# Mutating a nanobody against the ribonuclease VapC

The target was ribonuclease VapC from Tetrasphaera: MSWFIDSTIPIYAMRAESAWRPRCRAFLARAAAENRPLHCSVEALQEVLFHRLRRTSREQALAEVVALEASVVAHDFSLDVWRSARQLAAGGDLRGRDAIHAATALALGFTEIVSIDADFDGAPGLRRVNP

The starting binder was a nanobody of 124 residues: QVQLQESGGGLVQAGGSLRLSCAASEHISGDHVDGWFRQAPGKEREFVAAILEILGITYYADSVKGRFTISRDNAKRTQYLQMSSLKPEDTAVYYCAAGRHMFRFTRPENVDYWGQGTQVTVSS

The two are predicted to dock like this:
């Protein structure tokens, strides 16, 4: 069984001062120990890079996102995904990048997204699961 | 080409402790996973522990959880396995390992680099 994640999982695993850090780290460690693939949108990789560039050196941030990319199954942000994300956003329950994550998960047939972002609780056909 | 060299193996009484070290001959990129496997006589090589330091993640086989701790010193290009509360069933050749895919690293066929092995023997 595999999981679909958004960017909050790796972002919070790397933050020094978050109460969510132990849970995100434990989730990633569990997936690795159980050899369970983690799926995400390429948008999640971009979000990690953007977040880390503001908090560490350019060299470190790039190394982090390369390691993450090697460790996940990343999925394209295609025009079809955009159209699905736009429909989700029109419903008023999801904003911006969250709609891209939800649309990608649904397009792959996932019914759950592992995220700490409560905005996904409003995504039709997709249930948010805490790490 | 990267070469990995283990040290610190030996004979220890049950309940005792050992610290294994593994030095790399050259820098491996920071996106690699470092780890340890072990192989008892007549058994298949099995995963013990891994660290992906750049993401701050460590993970362990169930049989060693709570007793073994993996760590890394990047400046020395060295990883360590601190083994405590050792049991006779921990007796094995321990192999230092490195690879690129943390979610596939628990399988020996996905390891990119192996050390030569160091014997750990735990007596009753």

The site was a largely helical surface rich in alanine. Target residues M14, R25, L28, A29, A32 and A33 made up one part, and E64, V66, A67, A70 and S71 another, with loop residues N35 and P37 and strand residue L38 alongside. The nanobody met it mainly through its CDR2 and CDR3 loops.

Residues are numbered sequentially along each chain, without an antibody numbering scheme. All structures and outcomes were computed by a prediction model, and none was confirmed by experiment. Each design was made from, and compared with, the best one so far, called the parent.

## 1. G56S and Y59R

In the binder's CDR2, G56 made a backbone hydrogen bond to target R25, while Y59 lay against target A29, A32 and A33. For G56S with Y59R, predicted binding was far lower, and both were dropped.

The complex could not be modelled reliably. A charged arginine may be a poor substitute for a ring resting on alanines, but the two mutations could not be judged separately.

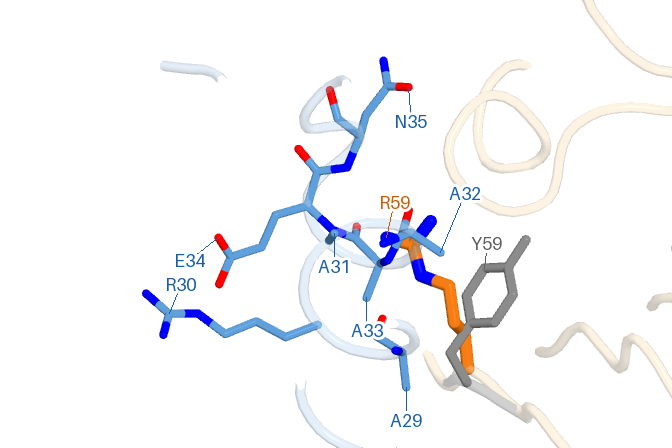
Y59R laid onto the parent's pose, with the old side chain gray, the new one orange and target residues A29 through N35 blue. The close-ups each come from a single predicted structure, whose polar contacts are dashed; the text counts only contacts that most of the models share.

## 2. F103I

Binder F103, in CDR3, touched target A31, A32, L38 and S71. Grafting F103I onto the parent left its predicted grip about the same, so the parent was retained.

Isoleucine still reached target A31, A32 and L38, and traded S71 for N35. Another sizeable nonpolar side chain could apparently stand in for the ring.

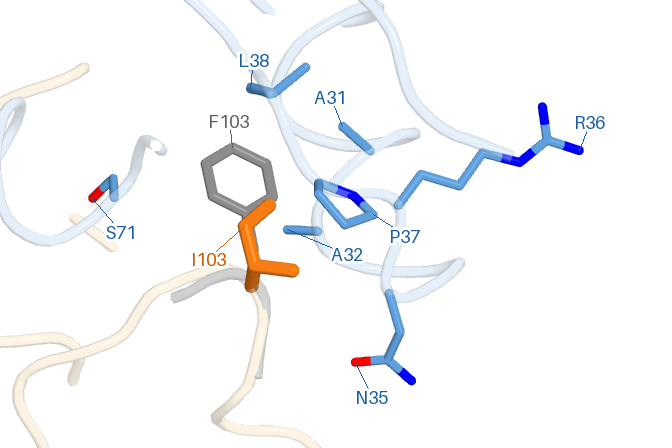
F103I beside target A31, A32, N35, L38 and S71.

## 3. Y59L

This mutation put leucine in place of the binder tyrosine covering target A29, A32 and A33. Y59L sharply lowered predicted affinity and was discarded.

No dependable binding pose emerged. Leucine is hydrophobic, so that property alone seemed insufficient. Alanines offer a shallow surface, which a broad, flat ring may cover better.

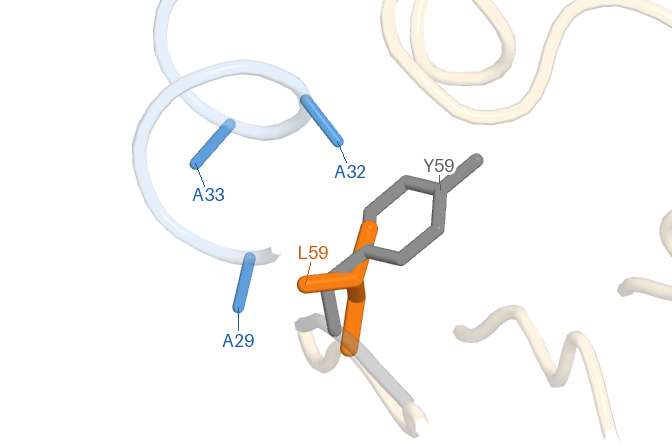
Y59L with target A29, A32 and A33.

## 4. G56Q

Binder G56 met target R25 through a backbone hydrogen bond. Compared with the parent, the G56Q variant was predicted to bind about equally well, and it was not adopted.

Glutamine preserved the bond, and neighbouring binder L55 gained a contact with target E64. A backbone bond needs no particular side chain, which probably explains the tolerance, provided the loop can keep its shape.

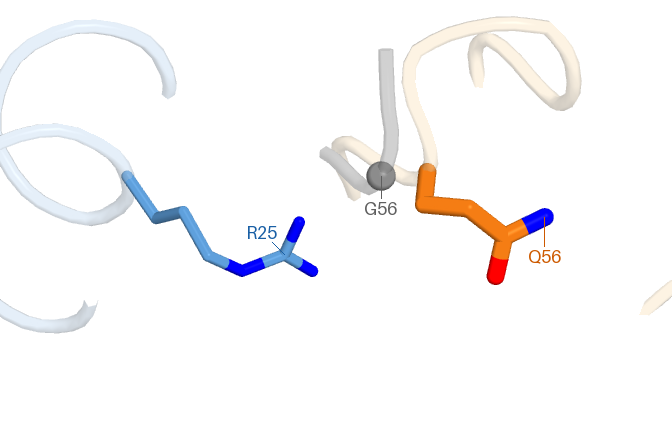
G56Q next to target R25.

## 5. Y59N and F103I

Binder Y59 rested on target A29, A32 and A33, and binder F103 on target A31, A32, L38 and S71. With Y59N and F103I together, computed binding was far lower, and the starting sequence remained the parent.

The binder's placement was too uncertain for contacts to be read. Because F103I alone had been neutral, suspicion fell on Y59N, whose small polar amide would cover the alanines poorly.

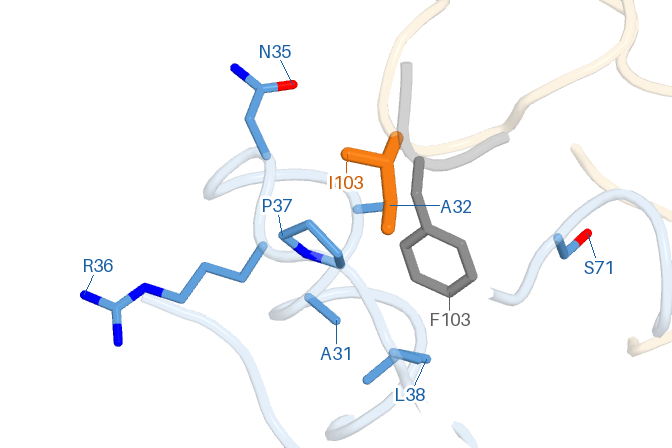
F103I, one mutation of the pair, near target A31, A32, L38 and S71.

## 6. L52F and I54V

In CDR2, binder L52 only grazed target S71, while binder I54 touched target A63 and E64. Grafting L52F and I54V onto the parent improved its predicted grip, and this design became the new parent.

F52 now lay against target A67, and V54 against target E64 and A67. Binder L55 also gained contacts with target P10 and L28. Adding bulk at one position and trimming it at the other may have let the loop settle more closely, though neither mutation was tested alone.

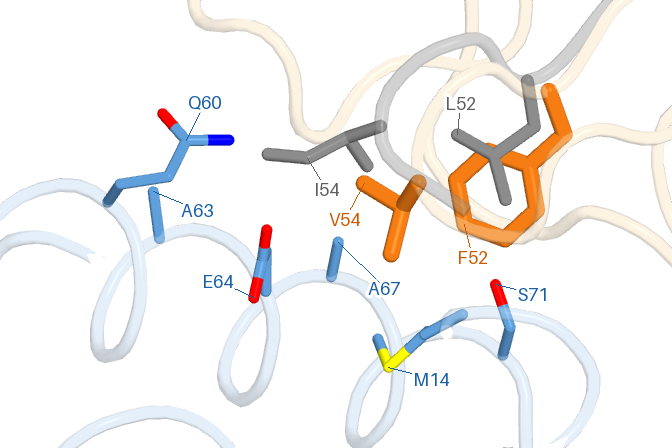
L52F and I54V among target A63, E64, A67 and S71.

## 7. L55F

Binder L55 now sat among target P10, M14 and L28, with a backbone hydrogen bond to R25. L55F kept predicted affinity essentially unchanged, so leucine stayed.

Phenylalanine held all those contacts and also reached target L68. This hydrophobic pocket seemed able to accept a ring, although the added contact brought no clear benefit.

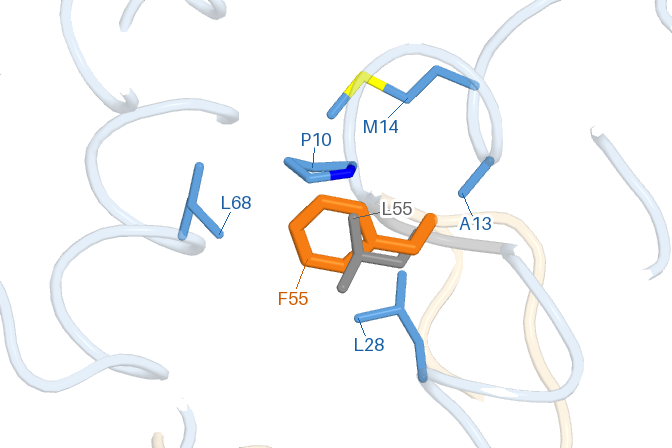
L55F amid target P10, A13, M14, L28 and L68.

## 8. L55I

The same binder leucine, against target P10, M14 and L28, was exchanged for its isomer. The L55I variant was predicted to bind far worse than the parent and was set aside.

Isoleucine only skimmed target A13, M14, R25, L28 and L68, and the backbone hydrogen bond was gone. It branches at the beta carbon, whereas leucine and phenylalanine branch one carbon farther out. Bulk so near the backbone may have kept it from seating in the pocket.

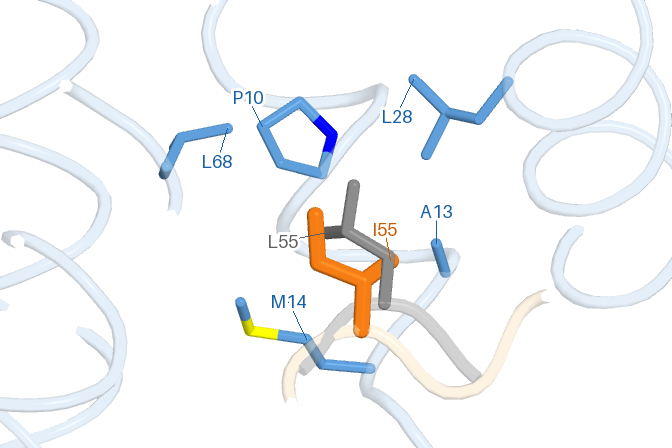
L55I with target P10, A13, M14, L28 and L68.

## 9. F103R

In this parent, binder F103 leaned on target P37 and S71. For F103R, modelled binding was much lower, and phenylalanine was kept.

The prediction gave no trustworthy arrangement of the two proteins. Since isoleucine had been tolerated in the earlier parent, the likely difficulty was placing a long, charged side chain where nonpolar packing was preferred.

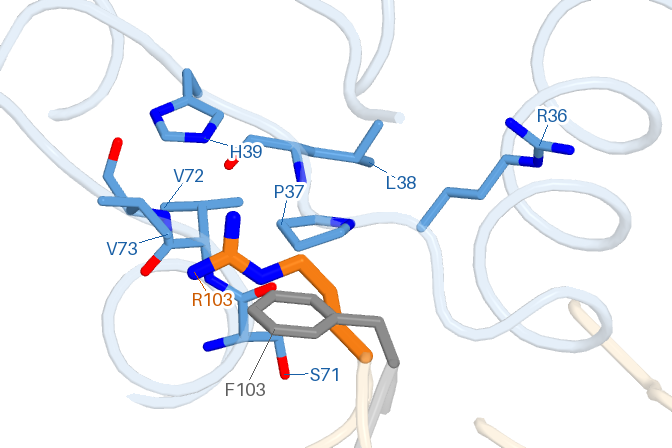
F103R laid onto the parent's pose, near target R36, P37, L38 and S71.

## 10. H101R and F103P

Binder H101 touched target A70 and hydrogen bonded to its backbone, while binder F103 contacted target P37 and S71. Adding H101R and F103P to the parent loosened its predicted grip, so neither was carried forward.

Arginine scarcely reached target A70, proline kept only target S71, and binder T106 lost a hydrogen bond to target N35. Proline may have bent CDR3, or arginine may have fitted poorly; the pair left both explanations open.

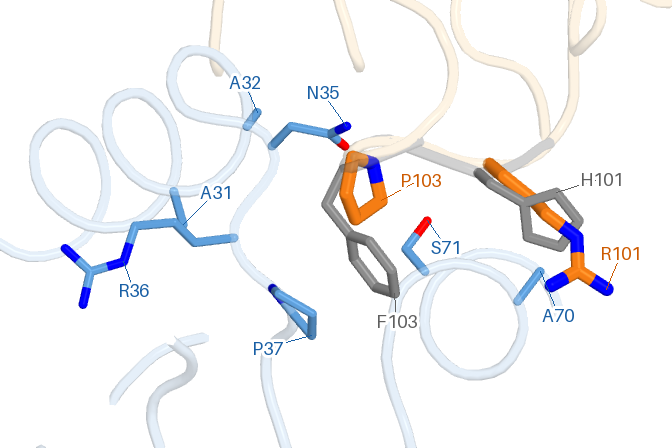
H101R and F103P beside target N35, P37, A70 and S71.

## 11. L55M

Methionine replaced the binder leucine nestled among target P10, M14 and L28. L55M greatly lowered predicted affinity and was rejected.

It retained target P10, M14 and the backbone bond to R25, but lost L28. The bond from binder T106 to target N35 also disappeared. A flexible, unbranched chain probably filled the pocket less well than leucine or phenylalanine.

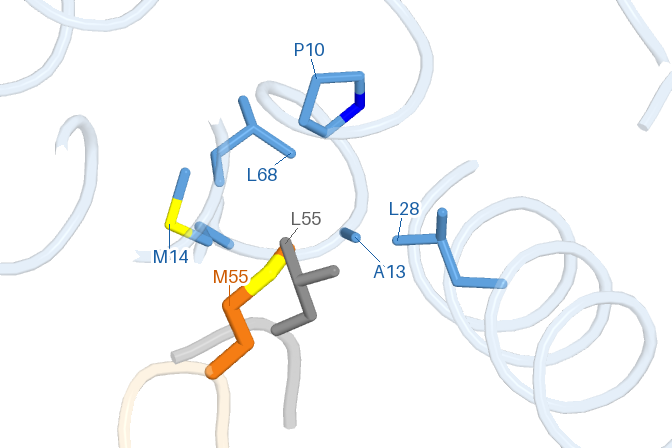
L55M among target P10, A13, M14, L28 and L68.

## 12. M102T

In CDR3, binder M102 lay against target A32 and S71. Set against the parent, the M102T variant was judged roughly equivalent in predicted binding, and methionine remained.

Threonine made a hydrogen bond to target S71 in place of that packing, and binder F103 gained a contact with target L28. These gains may have offset the lost nonpolar surface.

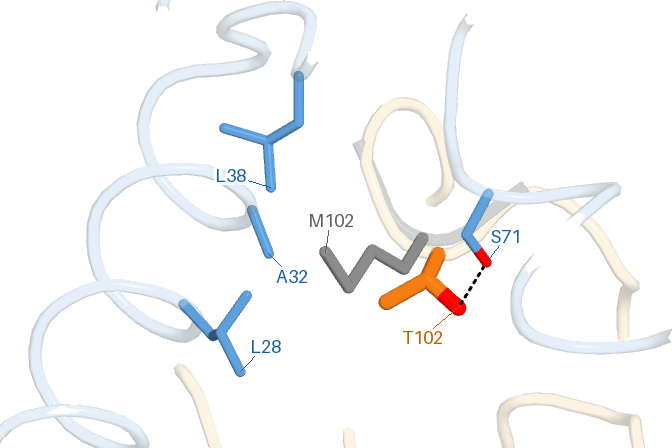
M102T near target L28, A32, L38 and S71.

## 13. L55N

Binder L55, in contact with target P10, M14 and L28, was changed to asparagine. For L55N, predicted binding was far lower, and the parent stood.

No credible pose was found. Asparagine resembles leucine in outline, but burying its amide sacrifices hydrogen bonds to water. Taken together, the substitutions here suggested that the pocket needed both nonpolar character and a suitable shape.

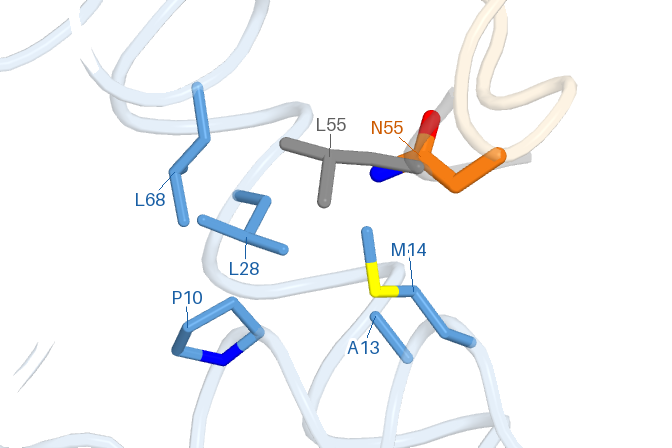
L55N laid onto the parent's pose, amid target P10, A13, M14, L28 and L68.

## 14. D31E

Binder D31, in CDR1, touched target A67. Introducing D31E improved the parent's predicted grip, and the mutation was carried forward with L52F and I54V.

Glutamate also touched target A67. It carries the same charge on a chain one methylene longer, but the contacts did not explain the gain.

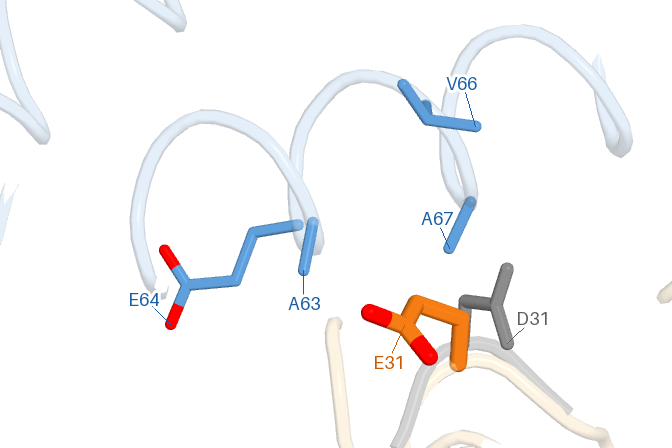
D31E beside target A63, E64, V66 and A67.

## 15. H101S

Binder H101 was hydrogen bonded to the backbone of target A70. H101S raised predicted affinity, making this design the parent.

Serine kept that bond. Binder R104 gained a backbone hydrogen bond to target N35, while binder F103 lost contact with target S71. A smaller residue making the same bond may have freed CDR3 to sit more favorably against the target's loop.

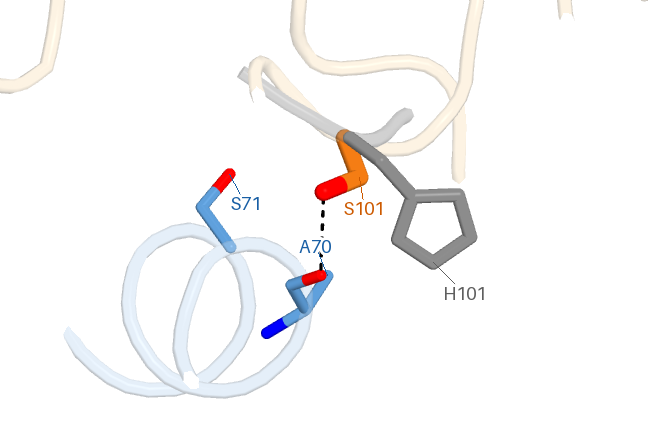
H101S with target A70 and S71.

## 16. T106S

Binder T106, in CDR3, formed a hydrogen bond with target N35. The T106S variant was predicted to bind about as well as the parent and was not taken up.

Serine made the same bond. Both residues carry a hydroxyl, so threonine's extra methyl group appeared to matter little.

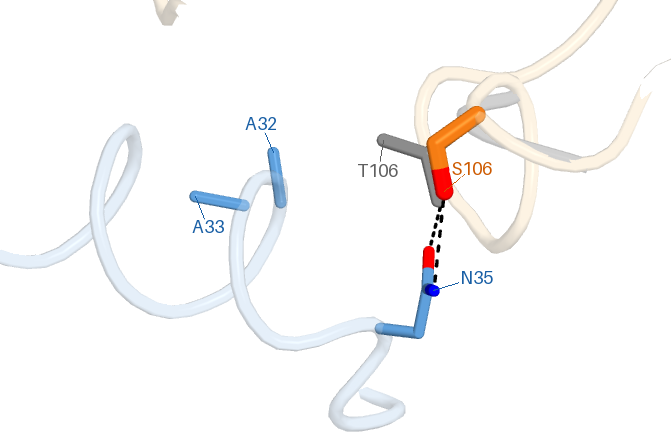
T106S near target A32, A33 and N35.

## 17. G56P

In this parent, binder G56 made only glancing contact with target R25. For G56P, computed binding was lower, and glycine was retained.

Proline likewise just brushed R25, but binder L55 lost target P10, L28 and L68 while gaining A13. Binder F103 regained target S71. Unlike the glutamine tolerated earlier, proline restricts the backbone, and it probably pulled the neighbouring leucine out of position.

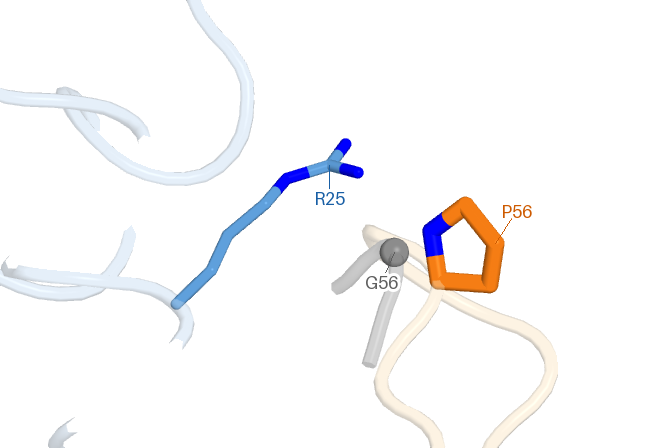
G56P beside target R25.

## 18. V54F

Binder V54 rested against target E64 and A67. Grafting V54F onto the parent greatly loosened its predicted grip, so valine stayed.

Phenylalanine kept both contacts and added target M14, and binder F103 regained target S71. However, binder F52 lost target S71, and binder L55 lost target P10 and L28. The ring likely wedged CDR2 outward, gaining contact at its neighbours' expense.

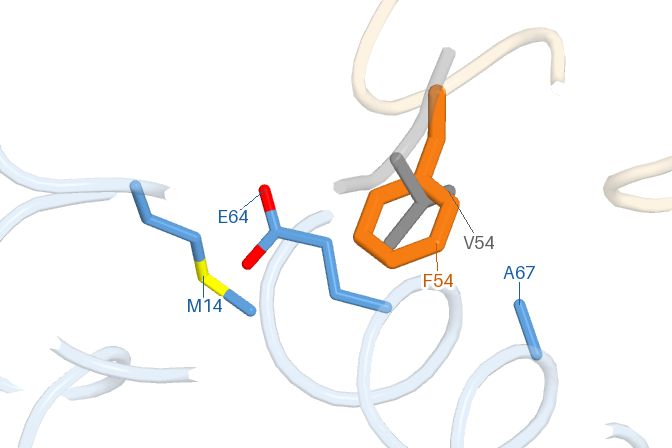
V54F with target M14, E64 and A67.

## The resulting nanobody

The best design overall was design 15, which carried D31E, L52F, I54V and H101S and was predicted to bind far better than the starting nanobody.

Its sequence was: QVQLQESGGGLVQAGGSLRLSCAASEHISGEHVDGWFRQAPGKEREFVAAIFEVLGITYYADSVKGRFTISRDNAKRTQYLQMSSLKPEDTAVYYCAAGRSMFRFTRPENVDYWGQGTQVTVSS

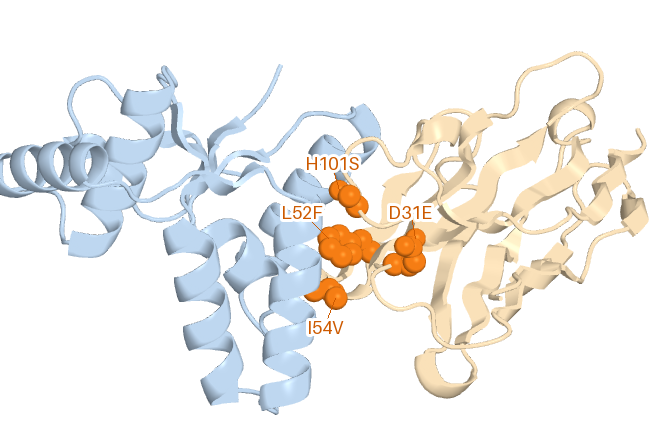
The whole final complex, with the target pale blue, the binder pale orange and the D31E, L52F, I54V and H101S side chains as orange spheres.

## What this target wants from a binder

The predictions favored a closely fitted, hydrophobic CDR2. Binder position 55 needed leucine or phenylalanine in the pocket of target P10, M14, L28 and L68, with a backbone bond to R25. Binder F52 and V54 were favored as a pair around target A67, and binder Y59 over target A32 and A33. Binder I57 covered target R25, L28 and A29 but was never varied.

In CDR3, they favored a small serine at 101 bonding to the backbone of target A70, and a sizeable nonpolar residue at 103, which ended against target P37. Binder position 102 accepted methionine or threonine by target S71, and 106 accepted threonine or serine by target N35. In CDR1, glutamate was preferred to aspartate at 31, for no evident reason.

The predictions argued against isoleucine, methionine or asparagine at binder position 55, losing the ring at 59, and arginine at 103. They also disfavored phenylalanine at 54 and proline at 56, both of which disturbed the packing of binder L55.